The target is the outer membrane lipoprotein carrier protein LolA, from Pseudomonadota.

Target sequence: MKKYFSLIIFFFQIIPADASIKIDVINKLKKTENISFNFIQKINEKTEKGSCTILYPKKIFCEYFDKKGKILVSNGKSLVIKIKNTGAYYFYPLERTPLNLVLDKEFLISKIEQLDASQEDKNIIRFQIIENNQKINIFFDKKTKNLNGWEITDIYQNKNLTTISNILENQILNEKLFLLPKRTD

Starting binder sequence: DEELKKMEKNIKKLLKKNGLDLEEVLSIIFKKGDSDIDFSGLSSQESYAVMLFIMAYTAYLDELEE

Predicted complex (target, then binder):
Amino acid sequence: MKKYFSLIIFFFQIIPADASIKIDVINKLKKTENISFNFIQKINEKTEKGSCTILYPKKIFCEYFDKKGKILVSNGKSLVIKIKNTGAYYFYPLERTPLNLVLDKEFLISKIEQLDASQEDKNIIRFQIIENNQKINIFFDKKTKNLNGWEITDIYQNKNLTTISNILENQILNEKLFLLPKRTD
Amino acid sequence: DEELKKMEKNIKKLLKKNGLDLEEVLSIIFKKGDSDIDFSGLSSQESYAVMLFIMAYTAYLDELEE
């Protein structure tokens, strides 16, 4: 039986490109303290645009390009969605949302280390994280190794797909940006 | 908006199971701005579904003022 010796050659000659890219993504995440970007967010048929700044861990400020001044803010413990022009105000503990995981750099690194990348398209790789029965897809640019977005699916199969662009990293920030907006602002 | 109506139907049922009324929840969030709503009975998965609906609903309200 001589056929089993041929398989050894294939193992030694194949180095998956995704393994090298994975290491680069992890190293990039380790060096990233903050990131600012433009986004396009699609929830089923609804598309919204805006800009966000993330300060790892778990702080985010998003400003929507809309008519009523919607913002989304986390101070690391709580999440607020406020519409400035109407005073609409939604407050929730960050840890009870999957955004808690997306905004946790050390969590992402630990999960990515255990996963294989999938090619989402020619220029984008994907890692699929399943945590607490929530499916989270995280996307990275193959060339720059930057975060490219995420997709979170709810229990009714509705999807929030957030795609990001125009990335700036490790800028000087005013940390007051992440103070929760007041209900009466 | 057929997708938003489907989401609303699901969230209404989910909130009712937890002793919450969707119309009252929306009134607190959008009209009173005092969102001291007790969501503690919801699981993390249920909580995210509610949050996702609120996000879609705010986008819908913004469209109405076009």

Every structure and binding change here is a computer prediction, with nothing measured.

## Design 1: position 37

We begin with p.Ile37His, on the binder's short strand, where isoleucine makes no lasting target contact. With this mutation, the binder may well bind more avidly, the model says. His37 lies against target Tyr90 and forms backbone hydrogen bonds with Tyr89 and Phe91, while binder Ile29 gives up its bond to Tyr89. The gain probably comes from pairing with the target's strand. This becomes the parent sequence, our best so far.

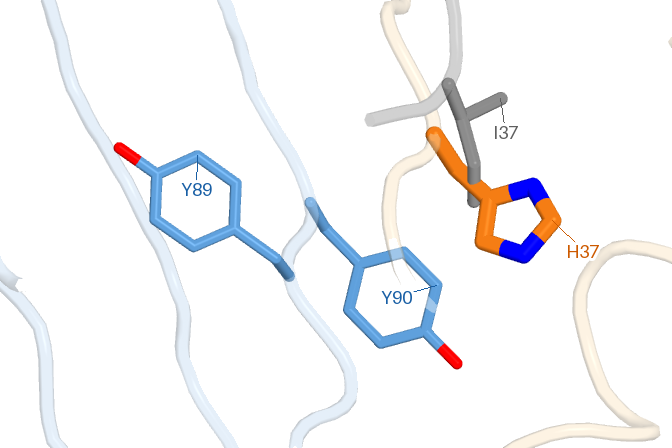
The p.Ile37His site beside target Tyr89 and Tyr90, with the old binder overlaid on the new pose, the old side chain gray, the new orange and target residues blue. In every panel, a dashed line is a polar contact in that particular model; the text goes by what most predictions agree on, which may be fewer bonds.

## Design 2: position 34

Next is p.Asp34Pro, at a loop residue with no stable target partner. Against the parent sequence, predicted binding is far weaker. Pro34 reaches target Phe91, but binder Val25 and Ile28 lose their backbone hydrogen bonds to target Tyr90 and Thr86. Proline may distort the approach to the strand.

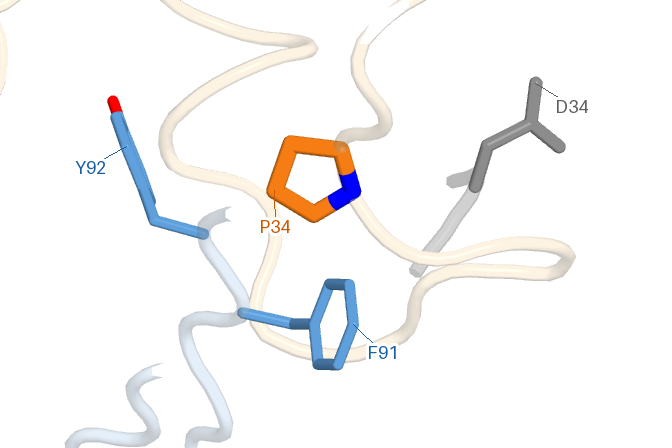
The p.Asp34Pro site near target Phe91 and Tyr92, with the old binder overlaid on the new pose.

## Design 3: positions 7, 39 and 47

Now we combine p.Met7Trp, p.Phe39Leu and p.Ser47Tyr. Binder Met7 touches target Asn158, Ser47 meets Tyr92 and Arg96, and Phe39 nestles against Tyr90 and Tyr92 while pairing its backbone with Phe91. Think of this set as a large predicted downgrade. Trp7 adds target Ile43, but Tyr47 retains only Arg96, which Leu39 merely grazes. Losing the Phe39 contacts is a plausible cause, though untested alone.

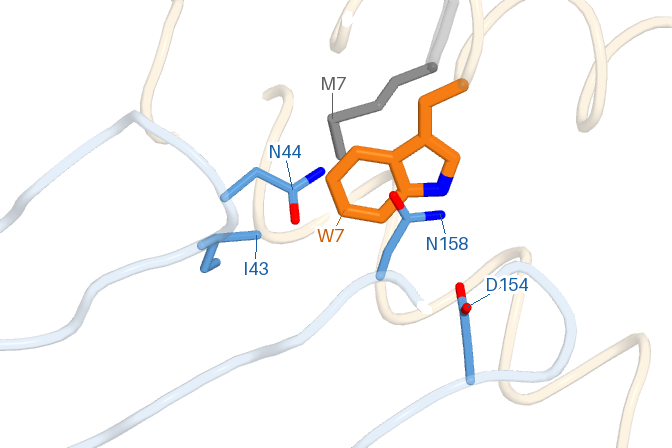
The p.Met7Trp site among target Ile43, Asn44, Asp154 and Asn158.

## Design 4: position 25

In the second helix, p.Val25Leu replaces a valine that touches target Tyr90 and hydrogen-bonds to it through the backbone. Introducing it lowers predicted affinity. Leu25 still touches the ring, but that bond disappears, as does binder Ile28's bond to target Thr86. The longer side chain may nudge the helix aside.

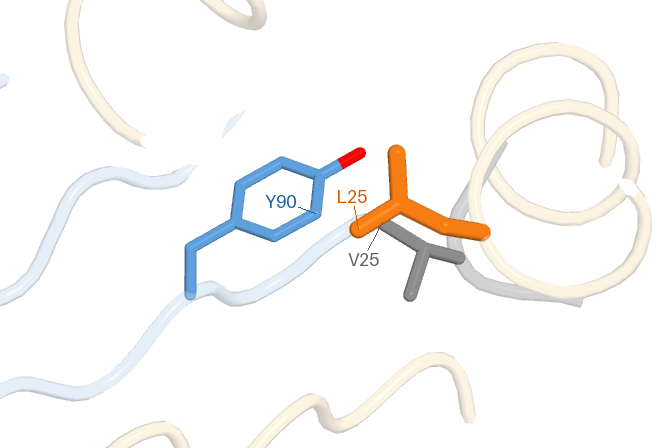
The p.Val25Leu site beside target Tyr90.

## Design 5: positions 40, 54 and 65

Here we have p.Ser40Pro, p.Ile54Leu and p.Glu65Gln. Binder Ser40 touches target Pro93 and bonds through its backbone to Arg96, Ile54 rests on Tyr90, and Glu65 has a backbone bond to Lys67 and a salt bridge to Lys68. With these mutations, the binder is expected to bind far less avidly. The model cannot place it reliably, so there are no contacts to interpret. A stiffened loop or the lost charge could contribute.

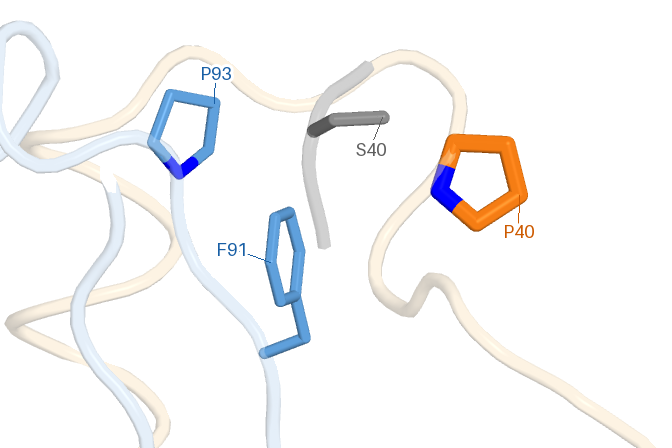
The p.Ser40Pro site near target Phe91 and Pro93, with the variant overlaid on the earlier pose.

## Design 6: position 38

Back on the strand, p.Asp38Phe replaces an aspartate lying against target Phe91. Compared with the parent sequence, computed binding is much weaker. You might expect the rings to stack, yet Phe38 finds no lasting partner, and binder Val25 and Ile28 lose their backbone bonds to the target. This position seems to prefer something small and polar.

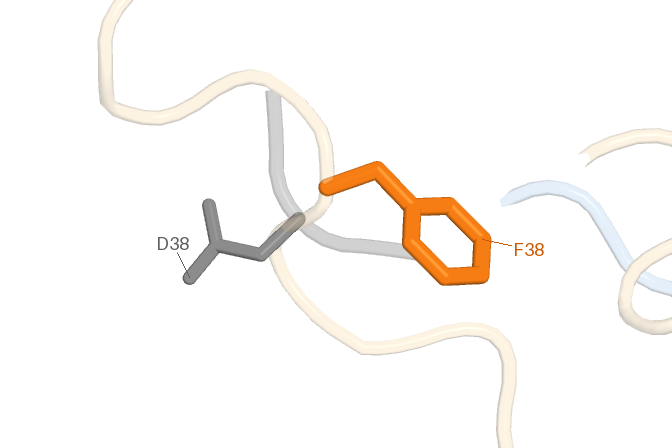
The p.Asp38Phe site, with the old binder overlaid on the new pose and no target residue close enough to draw.

## Design 7: positions 48, 55 and 58

The third helix receives p.Tyr48Asn, p.Met55Leu and p.Thr58Lys. Binder Tyr48 fits among target Pro98, Ile152, Thr153 and Asp154, hydrogen-bonding to Asn160 and the Ile152 backbone. Met55 touches target Ile43, Tyr64 and Ile81, and Thr58 hydrogen-bonds to Lys70. Think of these as a major downgrade to predicted binding. No trustworthy complex emerges. Removing the ring could leave a cavity, and Lys58 could repel target Lys70, but we cannot separate the effects.

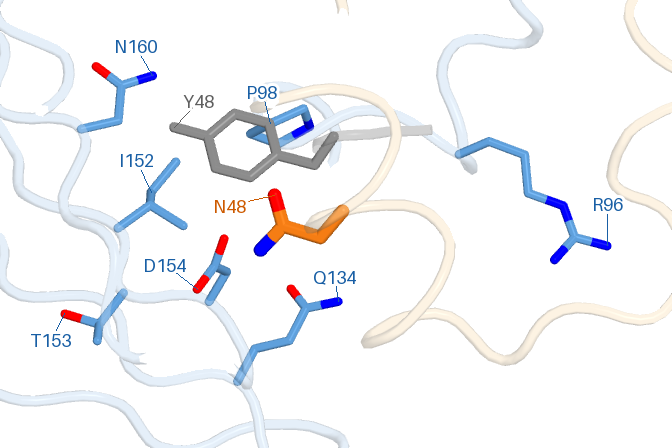
The p.Tyr48Asn site amid target residues including Pro98, Ile152, Asp154 and Asn160.

## Design 8: position 40

With p.Ser40Glu, we revisit the serine that meets target Pro93 and Arg96. Introducing this mutation sharply lowers modelled affinity. Despite their opposite charges, Glu40 only brushes target Arg96, and the backbone bond is gone. Together with the proline design, this suggests the loop needs a small, adaptable residue.

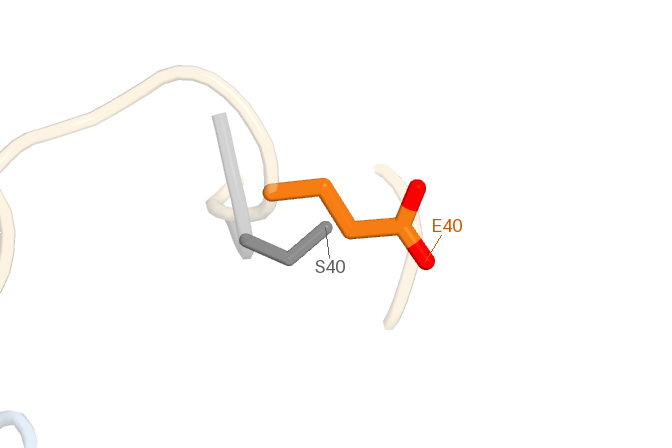
The p.Ser40Glu site, with the old binder overlaid on the new pose and no target residue within drawing range.

## Design 9: positions 29, 31 and 59

Consider p.Ile29Ala, p.Lys31Tyr and p.Ala59Leu. Binder Ile29 leans on target Lys68 and Ile83, Lys31 on Thr86, and Ala59 on Glu48. With this trio, the binder may well bind far less avidly, by the model's estimate. Its placement is too uncertain to read. Trimming Ile29 could remove useful hydrophobic contact, though either other mutation might be responsible.

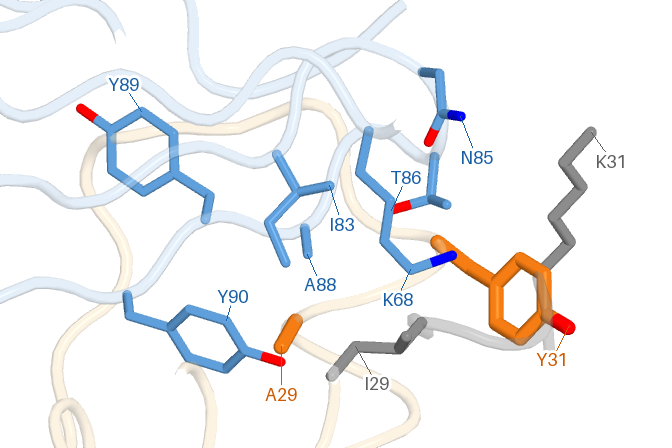
The p.Ile29Ala and p.Lys31Tyr sites near target Lys68, Ile83 and Thr86, with the variant overlaid on the earlier pose.

## Design 10: positions 3, 7 and 38

Next come p.Glu3Asp, p.Met7Phe and p.Asp38Asn. Binder Glu3 sits near the like-charged target Glu45, Met7 touches Asn158, and Asp38 touches Phe91. Against the parent sequence, the prediction is weaker binding. Asp3 has no steady contact, while Phe7 and Asn38 keep their partners. Binder Leu52, however, loses target Ile43 and Asn158. Perhaps the ring at position 7 crowds that patch, as tryptophan might have, but neither is tested alone.

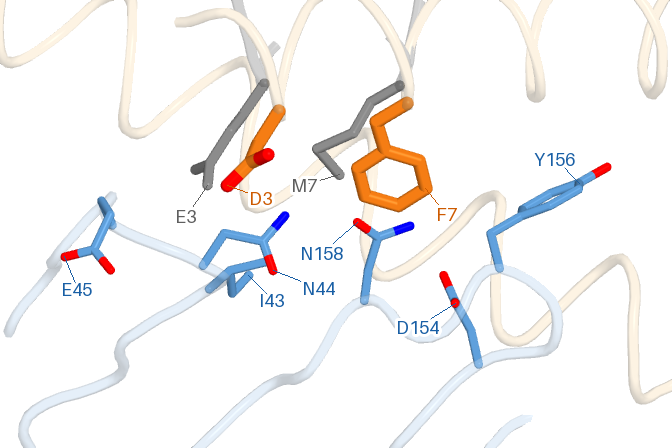
The p.Met7Phe and p.Glu3Asp sites near target Ile43, Glu45 and Asn158.

## Design 11: positions 10, 36 and 59

Now take p.Asn10Gln, p.Asp36Ser and p.Ala59Arg. Binder Asn10 touches target Tyr156, Asp36 forms a salt bridge with Arg183, and Ala59 meets Glu48. Think of this combination as a predicted upgrade. Gln10 keeps Tyr156, while Ser36 hydrogen-bonds to Arg183 and touches Tyr89. Arg59 stretches along target Lys46 and Glu48 and hydrogen-bonds to the Thr47 backbone. Its reach and charge plausibly suit that strand, but the credit belongs to the set. All three carry forward into the new parent sequence.

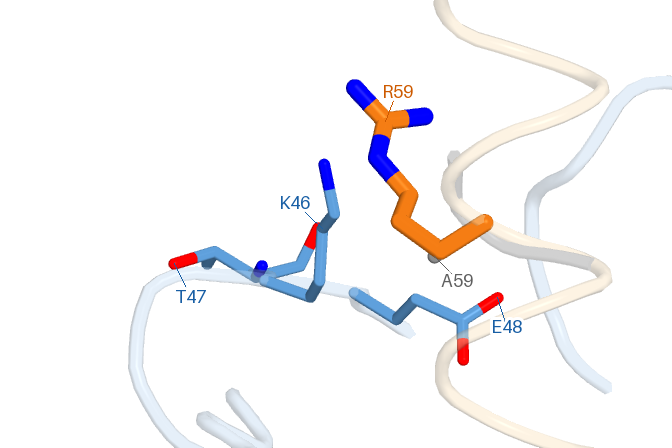
The p.Ala59Arg site beside target Lys46, Thr47 and Glu48.

## Design 12: positions 28, 42 and 60

We turn to p.Ile28Tyr, p.Leu42Trp and p.Tyr60Asp. Binder Ile28 rests on target Ala88 and Tyr90 with a backbone bond to Thr86, Leu42 bonds through its backbone to Arg96, and Tyr60 skims Lys46. Introducing these mutations greatly lowers predicted affinity. Trp42 and Asp60 preserve their predecessors' contacts, but Tyr28 holds none. A poor fit for that ring is the leading suspect, without proof.

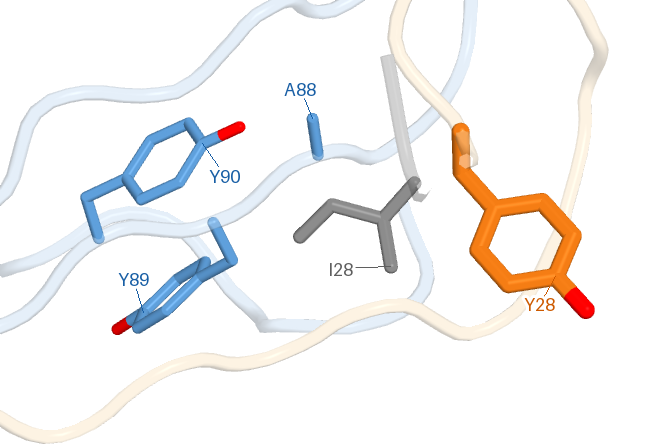
The p.Ile28Tyr site near target Ala88, Tyr89 and Tyr90.

## Design 13: positions 10, 44 and 49

This design carries p.Gln10Asn, p.Ser44Leu and p.Ala49Thr. Binder Gln10 touches target Tyr156, Ser44 touches Arg96, and Ala49 lies against Asp154 and Tyr156. With these, the binder is predicted to bind much less avidly. Asn10 gains a backbone bond to target Tyr156, Leu44 adds Asn132, and Thr49 hydrogen-bonds to the Ile155 backbone. Yet the binder shifts, and its Met7 and Leu14 lose target Asn158 and Tyr156. Extra bulk at 44 or 49 may displace it.

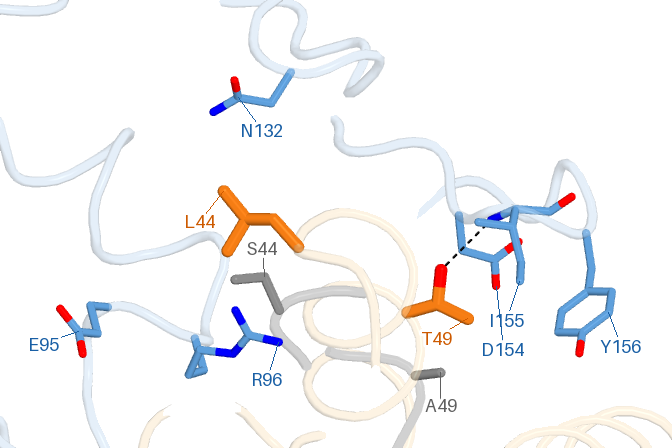
The p.Ala49Thr and p.Ser44Leu sites near target Arg96, Asn132, Asp154, Ile155 and Tyr156.

## Design 14: position 59

With p.Arg59Glu, we reverse the charge of the residue spanning target Lys46, Thr47 and Glu48. Relative to the parent sequence, modelled binding is far weaker. Glu59 touches the same stretch but loses the Thr47 hydrogen bond and puts negative charge beside target Glu48. Repulsion probably contributes, which supports arginine here without showing that it alone drove the earlier gain.

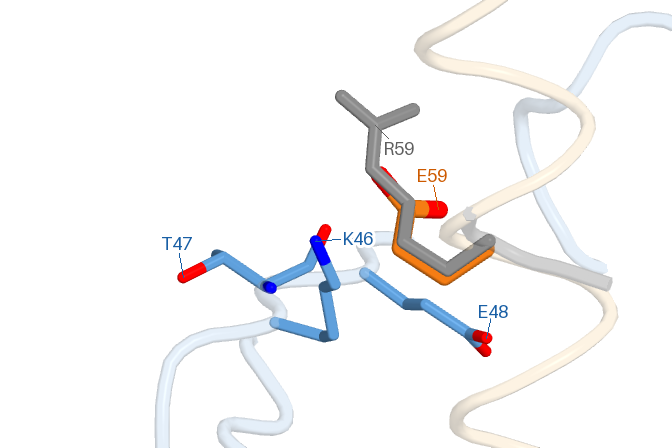
The p.Arg59Glu site beside target Lys46, Thr47 and Glu48.

## Design 15: position 14

In the first helix, p.Leu14Tyr replaces a leucine resting on target Tyr156. Think of it as a steep downgrade in computed binding. The model finds no dependable arrangement, so contacts cannot explain the result. The larger, more polar ring may not fit leucine's space.

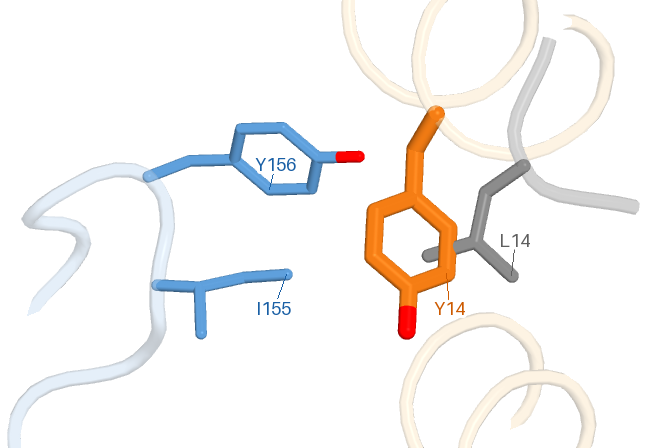
The p.Leu14Tyr site near target Ile155 and Tyr156, with the variant overlaid on the earlier pose.

## Design 16: position 38

Next, p.Asp38Pro changes the strand residue that touches target Phe91. Introducing it lowers predicted affinity substantially. Pro38 has no lasting contact, and binder Val25 and Ile28 lose their backbone bonds to the target. Proline probably disrupts the strand. Of the replacements tried here, only the aspartate-like asparagine keeps Phe91.

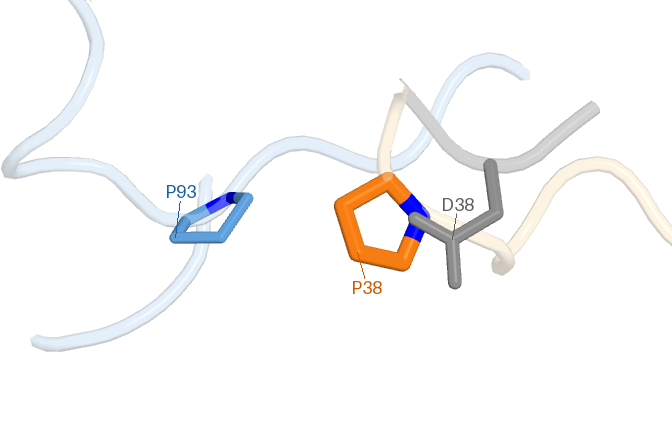
The p.Asp38Pro site near target Pro93, with the old binder overlaid on the new pose.

## Design 17: position 34

In p.Asp34Asn, we neutralize a loop aspartate that now touches target Thr184. With this mutation, the binder may well bind far less avidly, according to the model. Asn34 hydrogen-bonds to target Arg183, but binder Ile29 loses target Ile83 and Thr86, and binder Asp38 loses Phe91. Since proline also fares badly, aspartate may help position this loop, though the contacts do not show how.

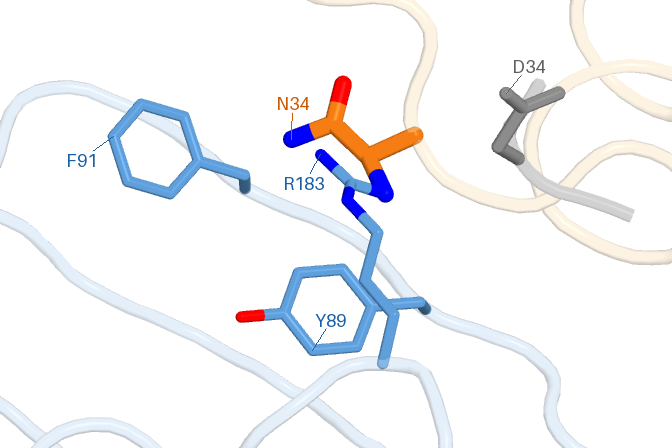
The p.Asp34Asn site near target Tyr89, Phe91 and Arg183, with the old binder overlaid on the new pose.

## What the predictions favor

The best overall is design 11, carrying p.Asn10Gln, p.Asp36Ser, p.Ile37His and p.Ala59Arg. Its modelled interface is confident, and it is predicted to bind far better than the starting binder.

Final binder sequence: DEELKKMEKQIKKLLKKNGLDLEEVLSIIFKKGDSSHDFSGLSSQESYAVMLFIMAYTRYLDELEE

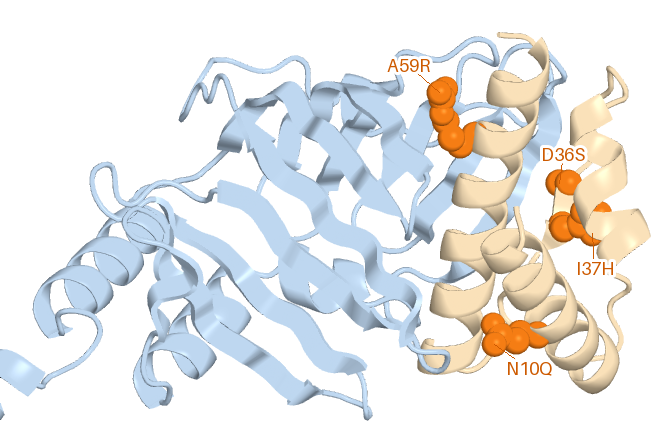
The final complex, with the target pale blue, the binder pale orange and side chains changed from the start as orange spheres.

The predictions favor a binder that pairs its backbone with target Tyr89 and Phe91, using His37 and aromatic Phe39, with small polar residues at 36, 38 and 40 and aspartate at 34. Binder Val25, Ile28 and Ile29 supply compact, branched side chains around target Tyr90.

On the third helix, they favor keeping aromatic Tyr48 by target Pro98 and Ile152, hydrophobic Leu52 and Met55 against target Ile43, small residues at 44 and 49, and positive Arg59 beside target Glu48. Binder Leu14 suits target Tyr156. Several of these preferences rest only on grouped mutations or retained contacts.

The predictions argue against proline in or near the binder's strand, added bulk at 14, 25 or 38, and glutamate at 40 or 59. Above all, they disfavor gaining a local contact at the expense of the backbone bonds along the target's strand.